Scientist: A histidine on one of the target's strands stands out in a site rich in greasy and basic side chains. The target is a nitrogen regulatory protein from Alphaproteobacteria: MEIDSFLDQGSILLDLKSSSKRQALMEISKRMADTNDLSEREIFDVLLEREKLGSTGIGQGIAIPHGKLKGLDKITGCFIRLNKAIDFESIDKKPVDLMFLLLAPEDSGVQHLKALALMSRIMGNKSFCNKLRSSESAESIFLLLTKKQGSKAA

The starting design is a 70-residue minibinder: SEDERYAAFVNLFFPPELDPSTIVPSEKEFKEQIKIYRDVAKDTFGISDELIERGVEYYKRAREKYLAKQ

This is the structural model for those sequences.
């Protein structure tokens, strides 16, 4: 599975302003809904319900919010860098400034899990995440995500 | 620490209350799902084989319970 199969340059949100986990999920849901012609409310509900089962903050400022959405045709990703780290109830109690959000079709089976595994591996690389934090444009971030990581397992 | 890495892994892949959207009824897909979980836990989260197998066993029991209710 390659990242460019579920991410495009329009799906990269830089320096997003939010003061809370809920507000961040709302803003991202709106952006994904507009970009993909989806229901903002359904996206938000799916993401929030998943967070209630346990925070998707994996530590070191990283979260991977995700869920399955009815009516979605393919796995759809969104990369977010916040302008200021927020409390995400992460296990290490550190605030989150980077997120990779994944939406999957209801019938995606293990493909959803493969995407989640790929993202956790990429976002678990501290050096790589620091490059994402210091990048100046969505184009640069897109190239970093699709070029360097997509060639590893392909 | 390993405790924090394990908790992060569990929260991401095996949330405290089993996420119904992660349940796959097919035994073929379930075996593939478990392989992915083992690989990620070991390679990405650096979790010991003992903790990995305990998490896998927990997930198997939760899956059986969920499927029995369907």
């Amino acid at each position: 599975m390659e990242i460019d199969s579920f991410l495009d340059q329009g799906s990269i949100l830089l320096d997003l302003k939010s003061s809370s986990k809920r507000q961040a999920l709302m803003e991202i849901s709106k952006r994904m809904a507009d970009t993909n012609d989806l229901s903002e409310r359904e996206i938000f509900d799916v993401l929030l319900e998943r967070e209630k089962l346990g925070s998707t903050g994996i530590g070191q400022g990283i979260a991977i919010p995700h869920g399955k959405l009815k009516g979605l045709d393919k796995i759809t990703g969104c990369f977010i860098r916040l302008n200021k780290a927020i409390d995400f109830e992460s296990i290490d109690k550190k605030p989150v400034d980077l997120m990779f959000l994944l939406l999957a079709p209801e019938d995606s089976g293990v493909q959803h899990l493969k995407a989640l595994a790929l993202m956790s591996r990429i976002m678990g690389n501290k050096s790589f995440c620091n490059k994402l934090r210091s990048s100046e444009s969505a184009e640069s971030i897109f190239l970093l995500l699709t070029k360097k990581q997509g060639s590893k397992a392909a | 620490s390993e405790d924090e890495r394990y908790a992060a892994f569990v929260n991401l892949f095996f949330p405290p209350e089993l996420d119904p959207s992660t349940i796959v009824p097919s035994e073929k897909e379930f075996k593939e799902q478990i392989k992915i979980y083992r690989d990620v836990a070991k390679d990405t989260f650096g979790i010991s084989d003992e903790l990995i197998e305990r998490g896998v066993e927990y997930y198997k029991r939760a899956r059986e319970k969920y499927l029995a209710k369907q």

How do they meet?

Colleague: All structures and binding effects here are computed estimates, untested by experiment. The binder settles near that histidine, His66. Its first helix puts Leu12 and Phe13 against the target's Ile58, Leu116 and Ala117, a loop passes the target's Leu53 and Lys68, and its second helix follows the target from Leu113 to Arg121. Each mutant is compared with the parent, the best design so far.

Scientist: What does Ile36 to Phe do in the binder's second helix?

Colleague: It ranks worse. Isoleucine rests on the target's Leu113 and Lys114, whereas the ring trades Leu113 for Ala117. The smaller, branched side chain probably fits better.

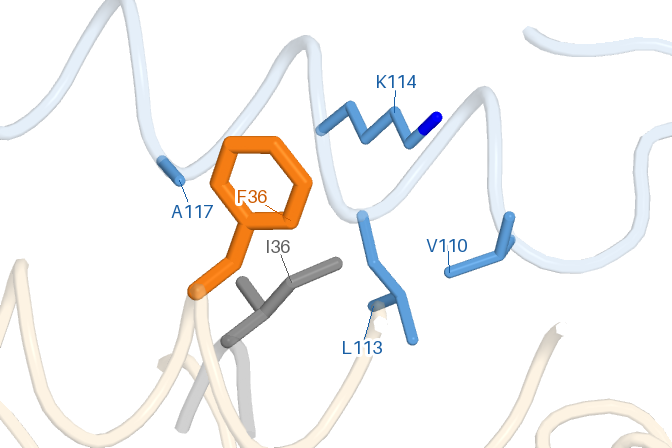
Ile36 to Phe near the target's Leu113, Lys114 and Ala117, with the old side chain gray, the new one orange and target residues blue. These views use one predicted model apiece and draw its polar contacts as dashes; the discussion ignores those that don't recur across predictions.

Scientist: And Glu17 to Ala, in the loop?

Colleague: Predicted binding is unchanged. Both side chains only graze the target's Leu53, so the acid seems to contribute little.

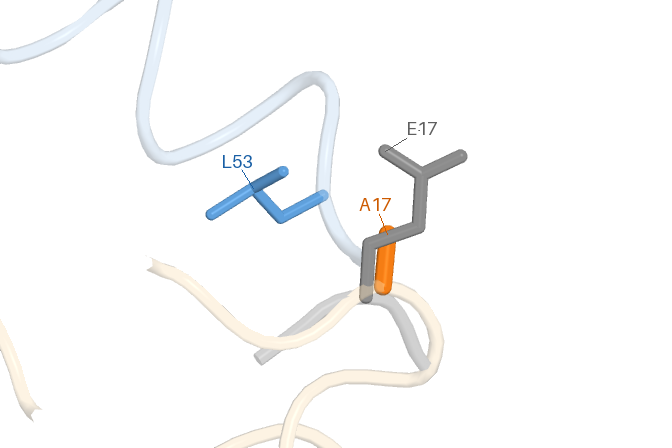
Glu17 to Ala beside the target's Leu53.

Scientist: Suppose the charge is reversed, Glu17 to Arg?

Colleague: That ranks about level too. Arginine lies more fully against the target's Leu53, and binder Gln33 reaches the target's Val110, but binder Ser21 loses its backbone hydrogen bond to the target's Lys68. Neither substitution at position 17 is kept.

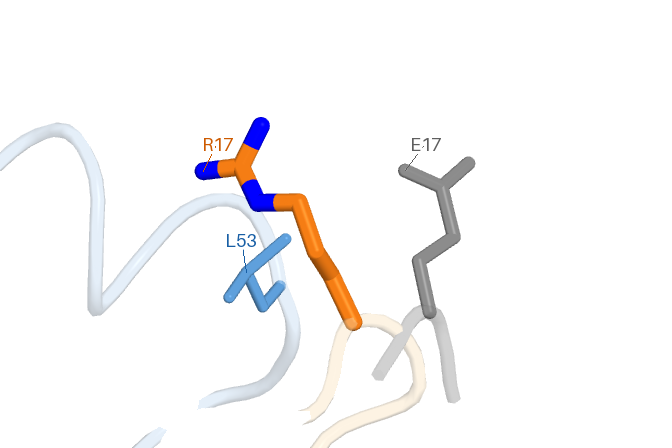
Glu17 to Arg beside the target's Leu53.

Scientist: What about Asp19 to Leu, further along the loop?

Colleague: It is predicted to be harmless, without helping. Although greasier, leucine makes less contact with the target's Leu53 than aspartate does, and Ser21's backbone bond again disappears. The parent stays.

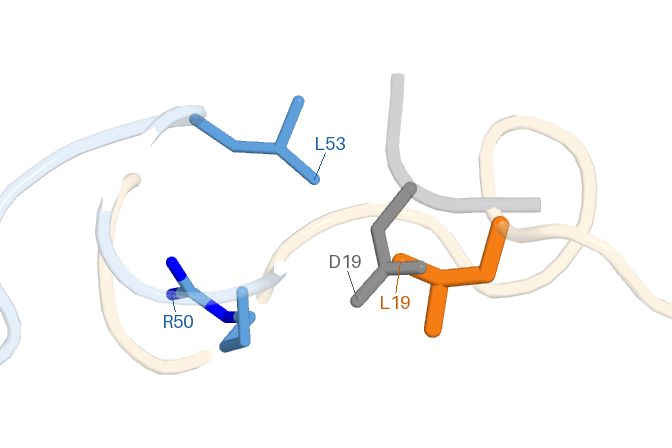
Asp19 to Leu with the target's Arg50 and Leu53.

Scientist: How does a mutant fare with Ser21 to Leu, Thr22 to Asp and Val24 to Gln in the loop, plus Val40 to Ala in the second helix?

Colleague: Predicted binding is stronger, and it becomes the parent. Leu21 keeps the backbone bond to the target's Lys68 and adds contact with its Glu106. Positions 22 and 24 previously had no stable partner. Now Asp22 forms a salt bridge with Lys68, and Gln24 lies on the target's Gly109 and Val110. Ala40 gives up valine's contact with the target's Ala117. The more engaged loop plausibly explains the gain, but no single substitution can be credited.

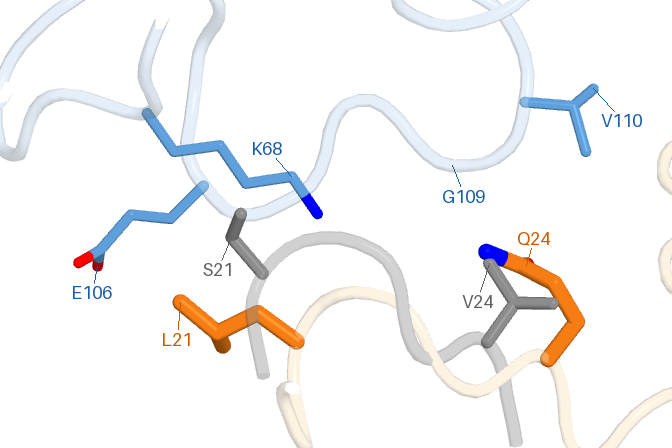
Ser21 to Leu and Val24 to Gln with the target's Lys68, Glu106, Gly109 and Val110.

Scientist: Does Glu29 to Lys, in the second helix, matter?

Colleague: The ranking hardly moves, so Glu29 stays. Either residue just brushes the target's Val110, which has no charge to complement.

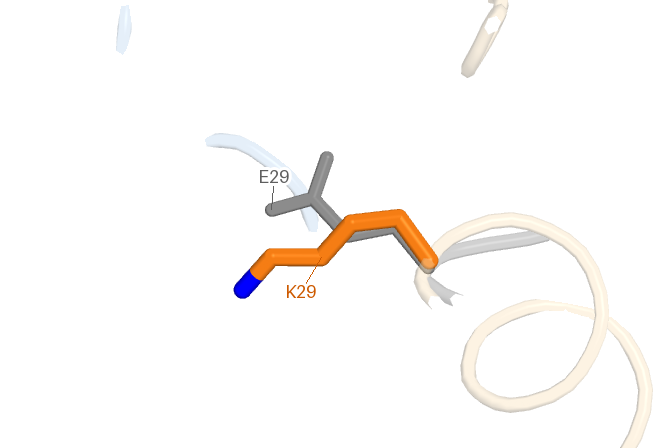
Glu29 to Lys, with no target residue near enough to draw.

Scientist: What about Ala7 to Ser, Phe13 to Met, Asp22 to Ile and Tyr37 to Ile together?

Colleague: This mutant is less likely to bind, by the model. Ile22 cannot make the salt bridge to the target's Lys68, and Met13 exchanges the target's Leu116 for Leu113. Ser7 and Ile37 retain their predecessors' target partners, Ile91 and Leu113. Losing the charge pair or the Phe13 ring could be costly, though the effects cannot be separated.

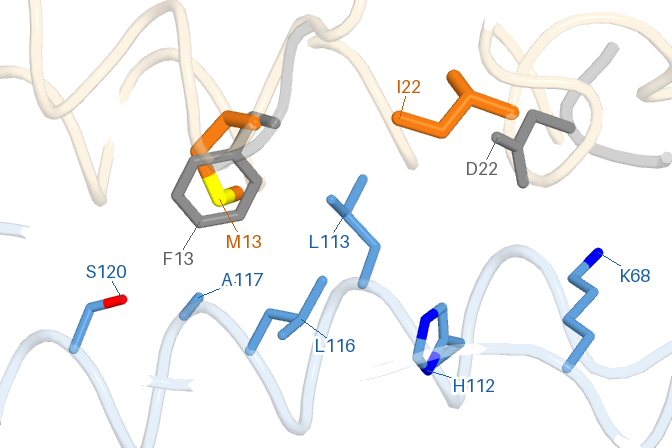
Phe13 to Met and Asp22 to Ile with target residues including Lys68, Leu113, Leu116 and Ala117.

Scientist: And Gln33 to Ile, in the second helix?

Colleague: Predicted binding is weaker. Isoleucine keeps glutamine's contact with the target's Leu113 and adds Val110, but binder Leu21 comes away from the target's Lys68, backbone bond included. The extra hydrophobic contact may come at the expense of the loop's fit.

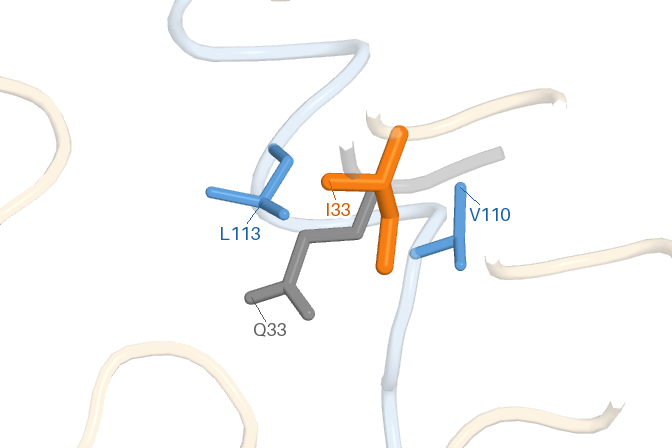
Gln33 to Ile with the target's Val110 and Leu113.

Scientist: What happens with Pro16 to Lys, in the loop?

Colleague: It ranks better and is carried forward. The contacts don't explain why: lysine touches the target's Leu53 more lightly than proline, while binder Leu12 and Glu32 lose the target's Ile64 and Val110, respectively. Removing proline's backbone constraint might help the loop settle.

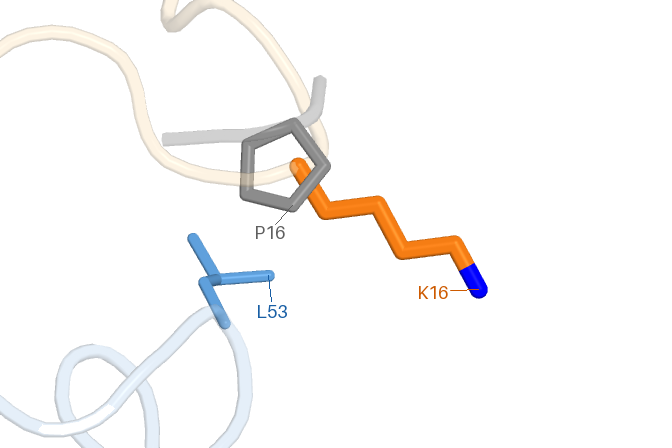
Pro16 to Lys beside the target's Leu53.

Scientist: Back at position 19, what does Asp19 to Tyr do?

Colleague: The substitution is predicted to be harmful. Aspartate skims the target's Lys68 in this parent, while tyrosine finds no lasting partner. Leu12 and Glu32 regain their contacts, but Leu21 loses its backbone bond and binder Phe45 leaves the target's Ile58. Since leucine was tolerated earlier, the ring's bulk may matter more than the missing charge.

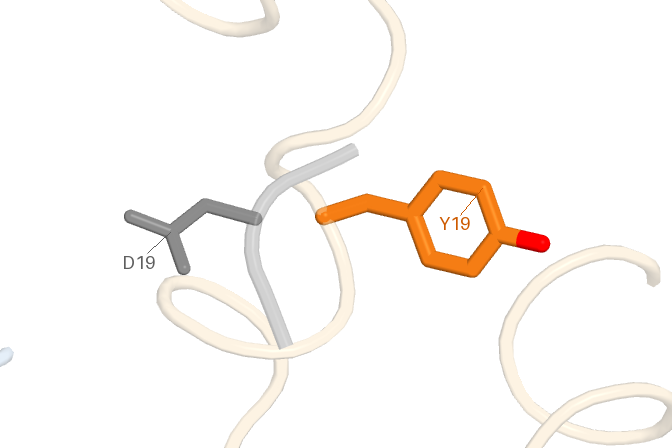
Asp19 to Tyr, with the old binder laid onto the new pose and no target residue close enough to draw.

Scientist: How about Glu4 to Tyr in the first helix, Lys16 to Glu in the loop, and Thr44 to Tyr and Phe45 to Asn in the second helix?

Colleague: Together they rank worse. Tyr4 extends glutamate's contact with the target's Ile91 to Gly59, Gln60 and Asp92, and position 16 still only grazes its Leu53. Tyr44 hydrogen-bonds to the target's Ser120, replacing threonine's packing there and on Arg121. Asn45 loses phenylalanine's hold on the target's Ile58 and Ser120. That missing ring is a reasonable suspect, but its effect isn't isolated.

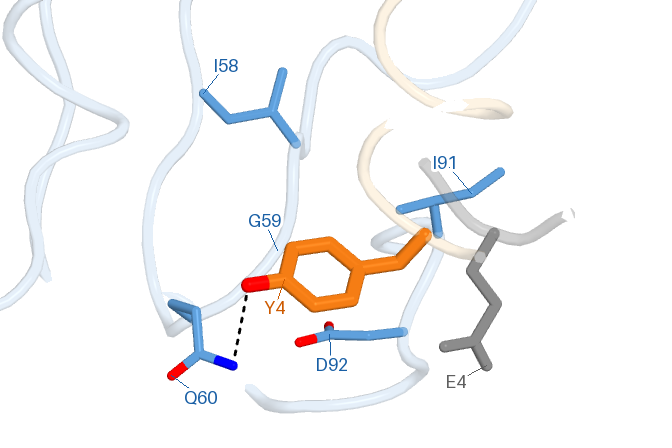
Glu4 to Tyr with the target's Ile58, Gly59, Gln60, Ile91 and Asp92.

Scientist: What does Phe9 to Trp do in the first helix?

Colleague: By the model, this mutant is more likely to bind, and it becomes the parent. Neither ring stays in contact with the target, although binder Glu32 regains the target's Val110. Any benefit is presumably indirect, perhaps through the binder's own packing.

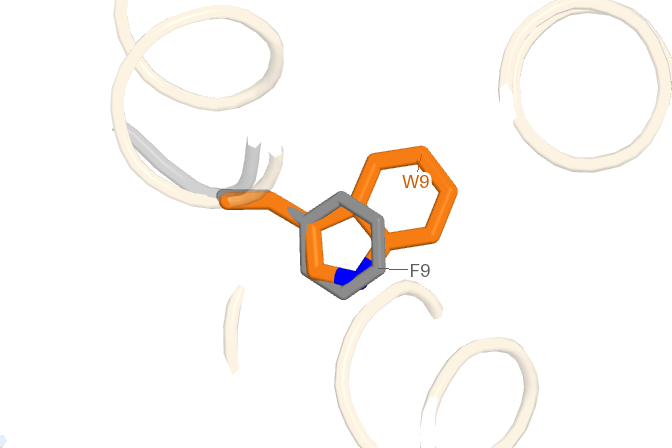
Phe9 to Trp, with no target residue within drawing range.

Scientist: And next door, Val10 to Arg?

Colleague: It is predicted to be neutral and isn't kept. Neither side chain engages the target. Binder Leu12 loses its backbone bond to the target's Arg50, with no evident penalty.

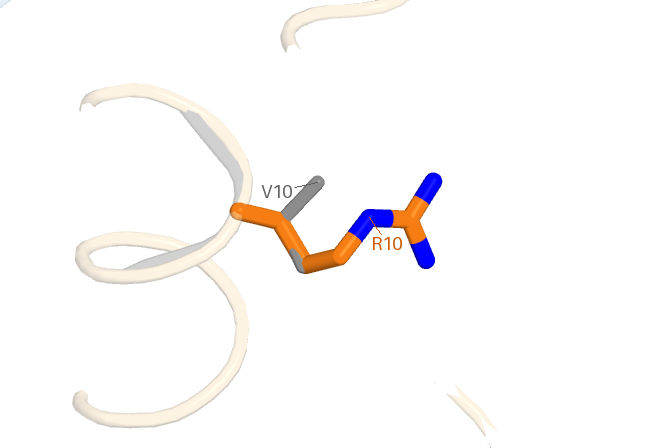
Val10 to Arg, with no target residue near enough to show.

Scientist: What if the first helix gains a hydroxyl, Phe13 to Tyr?

Colleague: Predicted binding weakens. Tyrosine keeps the target's Leu116 and Ala117, adds Leu113 and hydrogen-bonds to the Ala117 backbone. In such nonpolar surroundings, that bond may not repay the cost of stripping water from the hydroxyl.

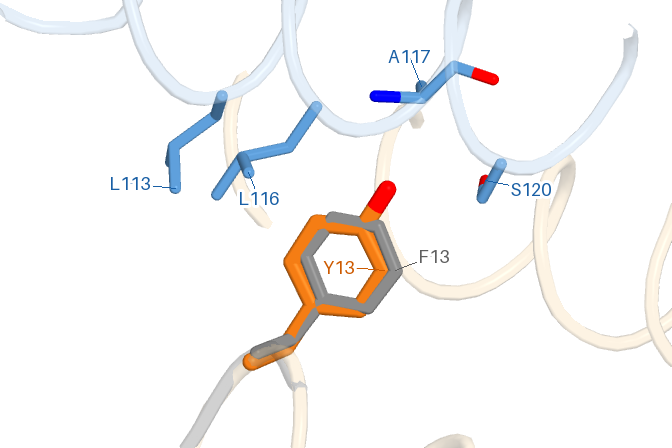
Phe13 to Tyr with the target's Leu113, Leu116, Ala117 and Ser120.

Scientist: What about Tyr59 to Leu, in the binder's third helix?

Colleague: That mutant ranks worse. Neither residue has a stable target contact, yet binder Gln24 slips off the target's Gly109. Tyrosine may support the fold, but the contacts leave the cause open.

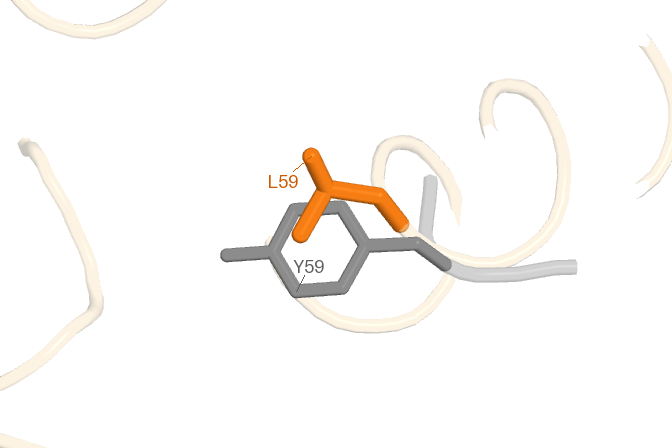
Tyr59 to Leu, with no target residue close enough to draw.

Scientist: And Phe30 to His, in the second helix?

Colleague: Predicted binding stays about the same, so the parent stands. Neither ring engages the target. Gln24 loses the target's Gly109 here too, so that loss alone is unlikely to explain the previous result.

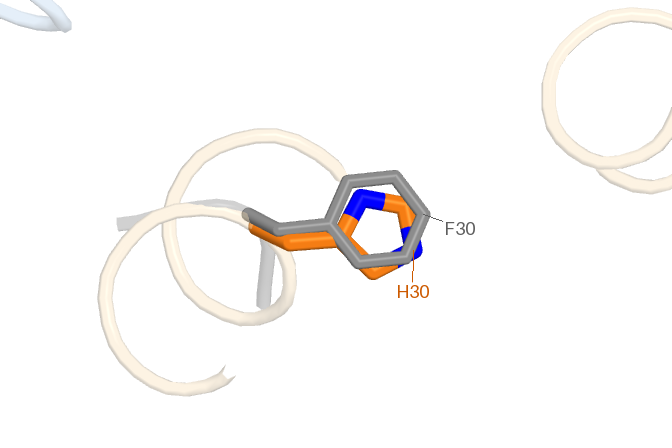
Phe30 to His, with no target residue near enough to show.

Scientist: Which design comes out best overall?

Colleague: The one carrying Phe9 to Trp, Pro16 to Lys, Ser21 to Leu, Thr22 to Asp, Val24 to Gln and Val40 to Ala. It ranks far better than the start, with a confidently predicted interface. Its sequence is: SEDERYAAWVNLFFPKELDPLDIQPSEKEFKEQIKIYRDAAKDTFGISDELIERGVEYYKRAREKYLAKQ

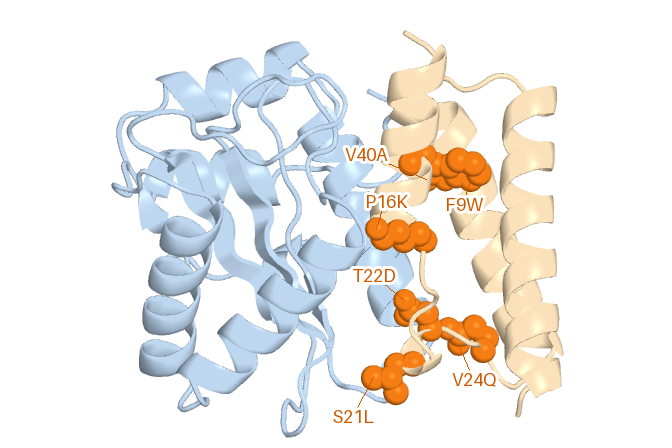
The whole final complex, target pale blue and binder pale orange, with side chains that differ from the start as orange spheres.

Scientist: So what does this target want from a binder?

Colleague: The predictions favor a nonpolar center, with binder Leu12, Phe13, Ile36 and Phe45 covering the target's Ile58, Leu113, Leu116 and Ala117. Around it, the best design pairs the acids Asp22 and Glu32 with the target's Lys68 and Lys114, and the backbone of Asn11 and Leu12 with its Arg50. Leu21 and Gln24 extend the loop's reach, though their support comes only as part of a group. The model also prefers lysine to proline at binder position 16 and, away from the interface, tryptophan at 9 and tyrosine at 59. Positions 10, 17, 29 and 30 tolerate the changes tried. It disfavors a hydroxyl on Phe13, phenylalanine at 36, tyrosine at 19 and isoleucine at 33, even where they add contacts.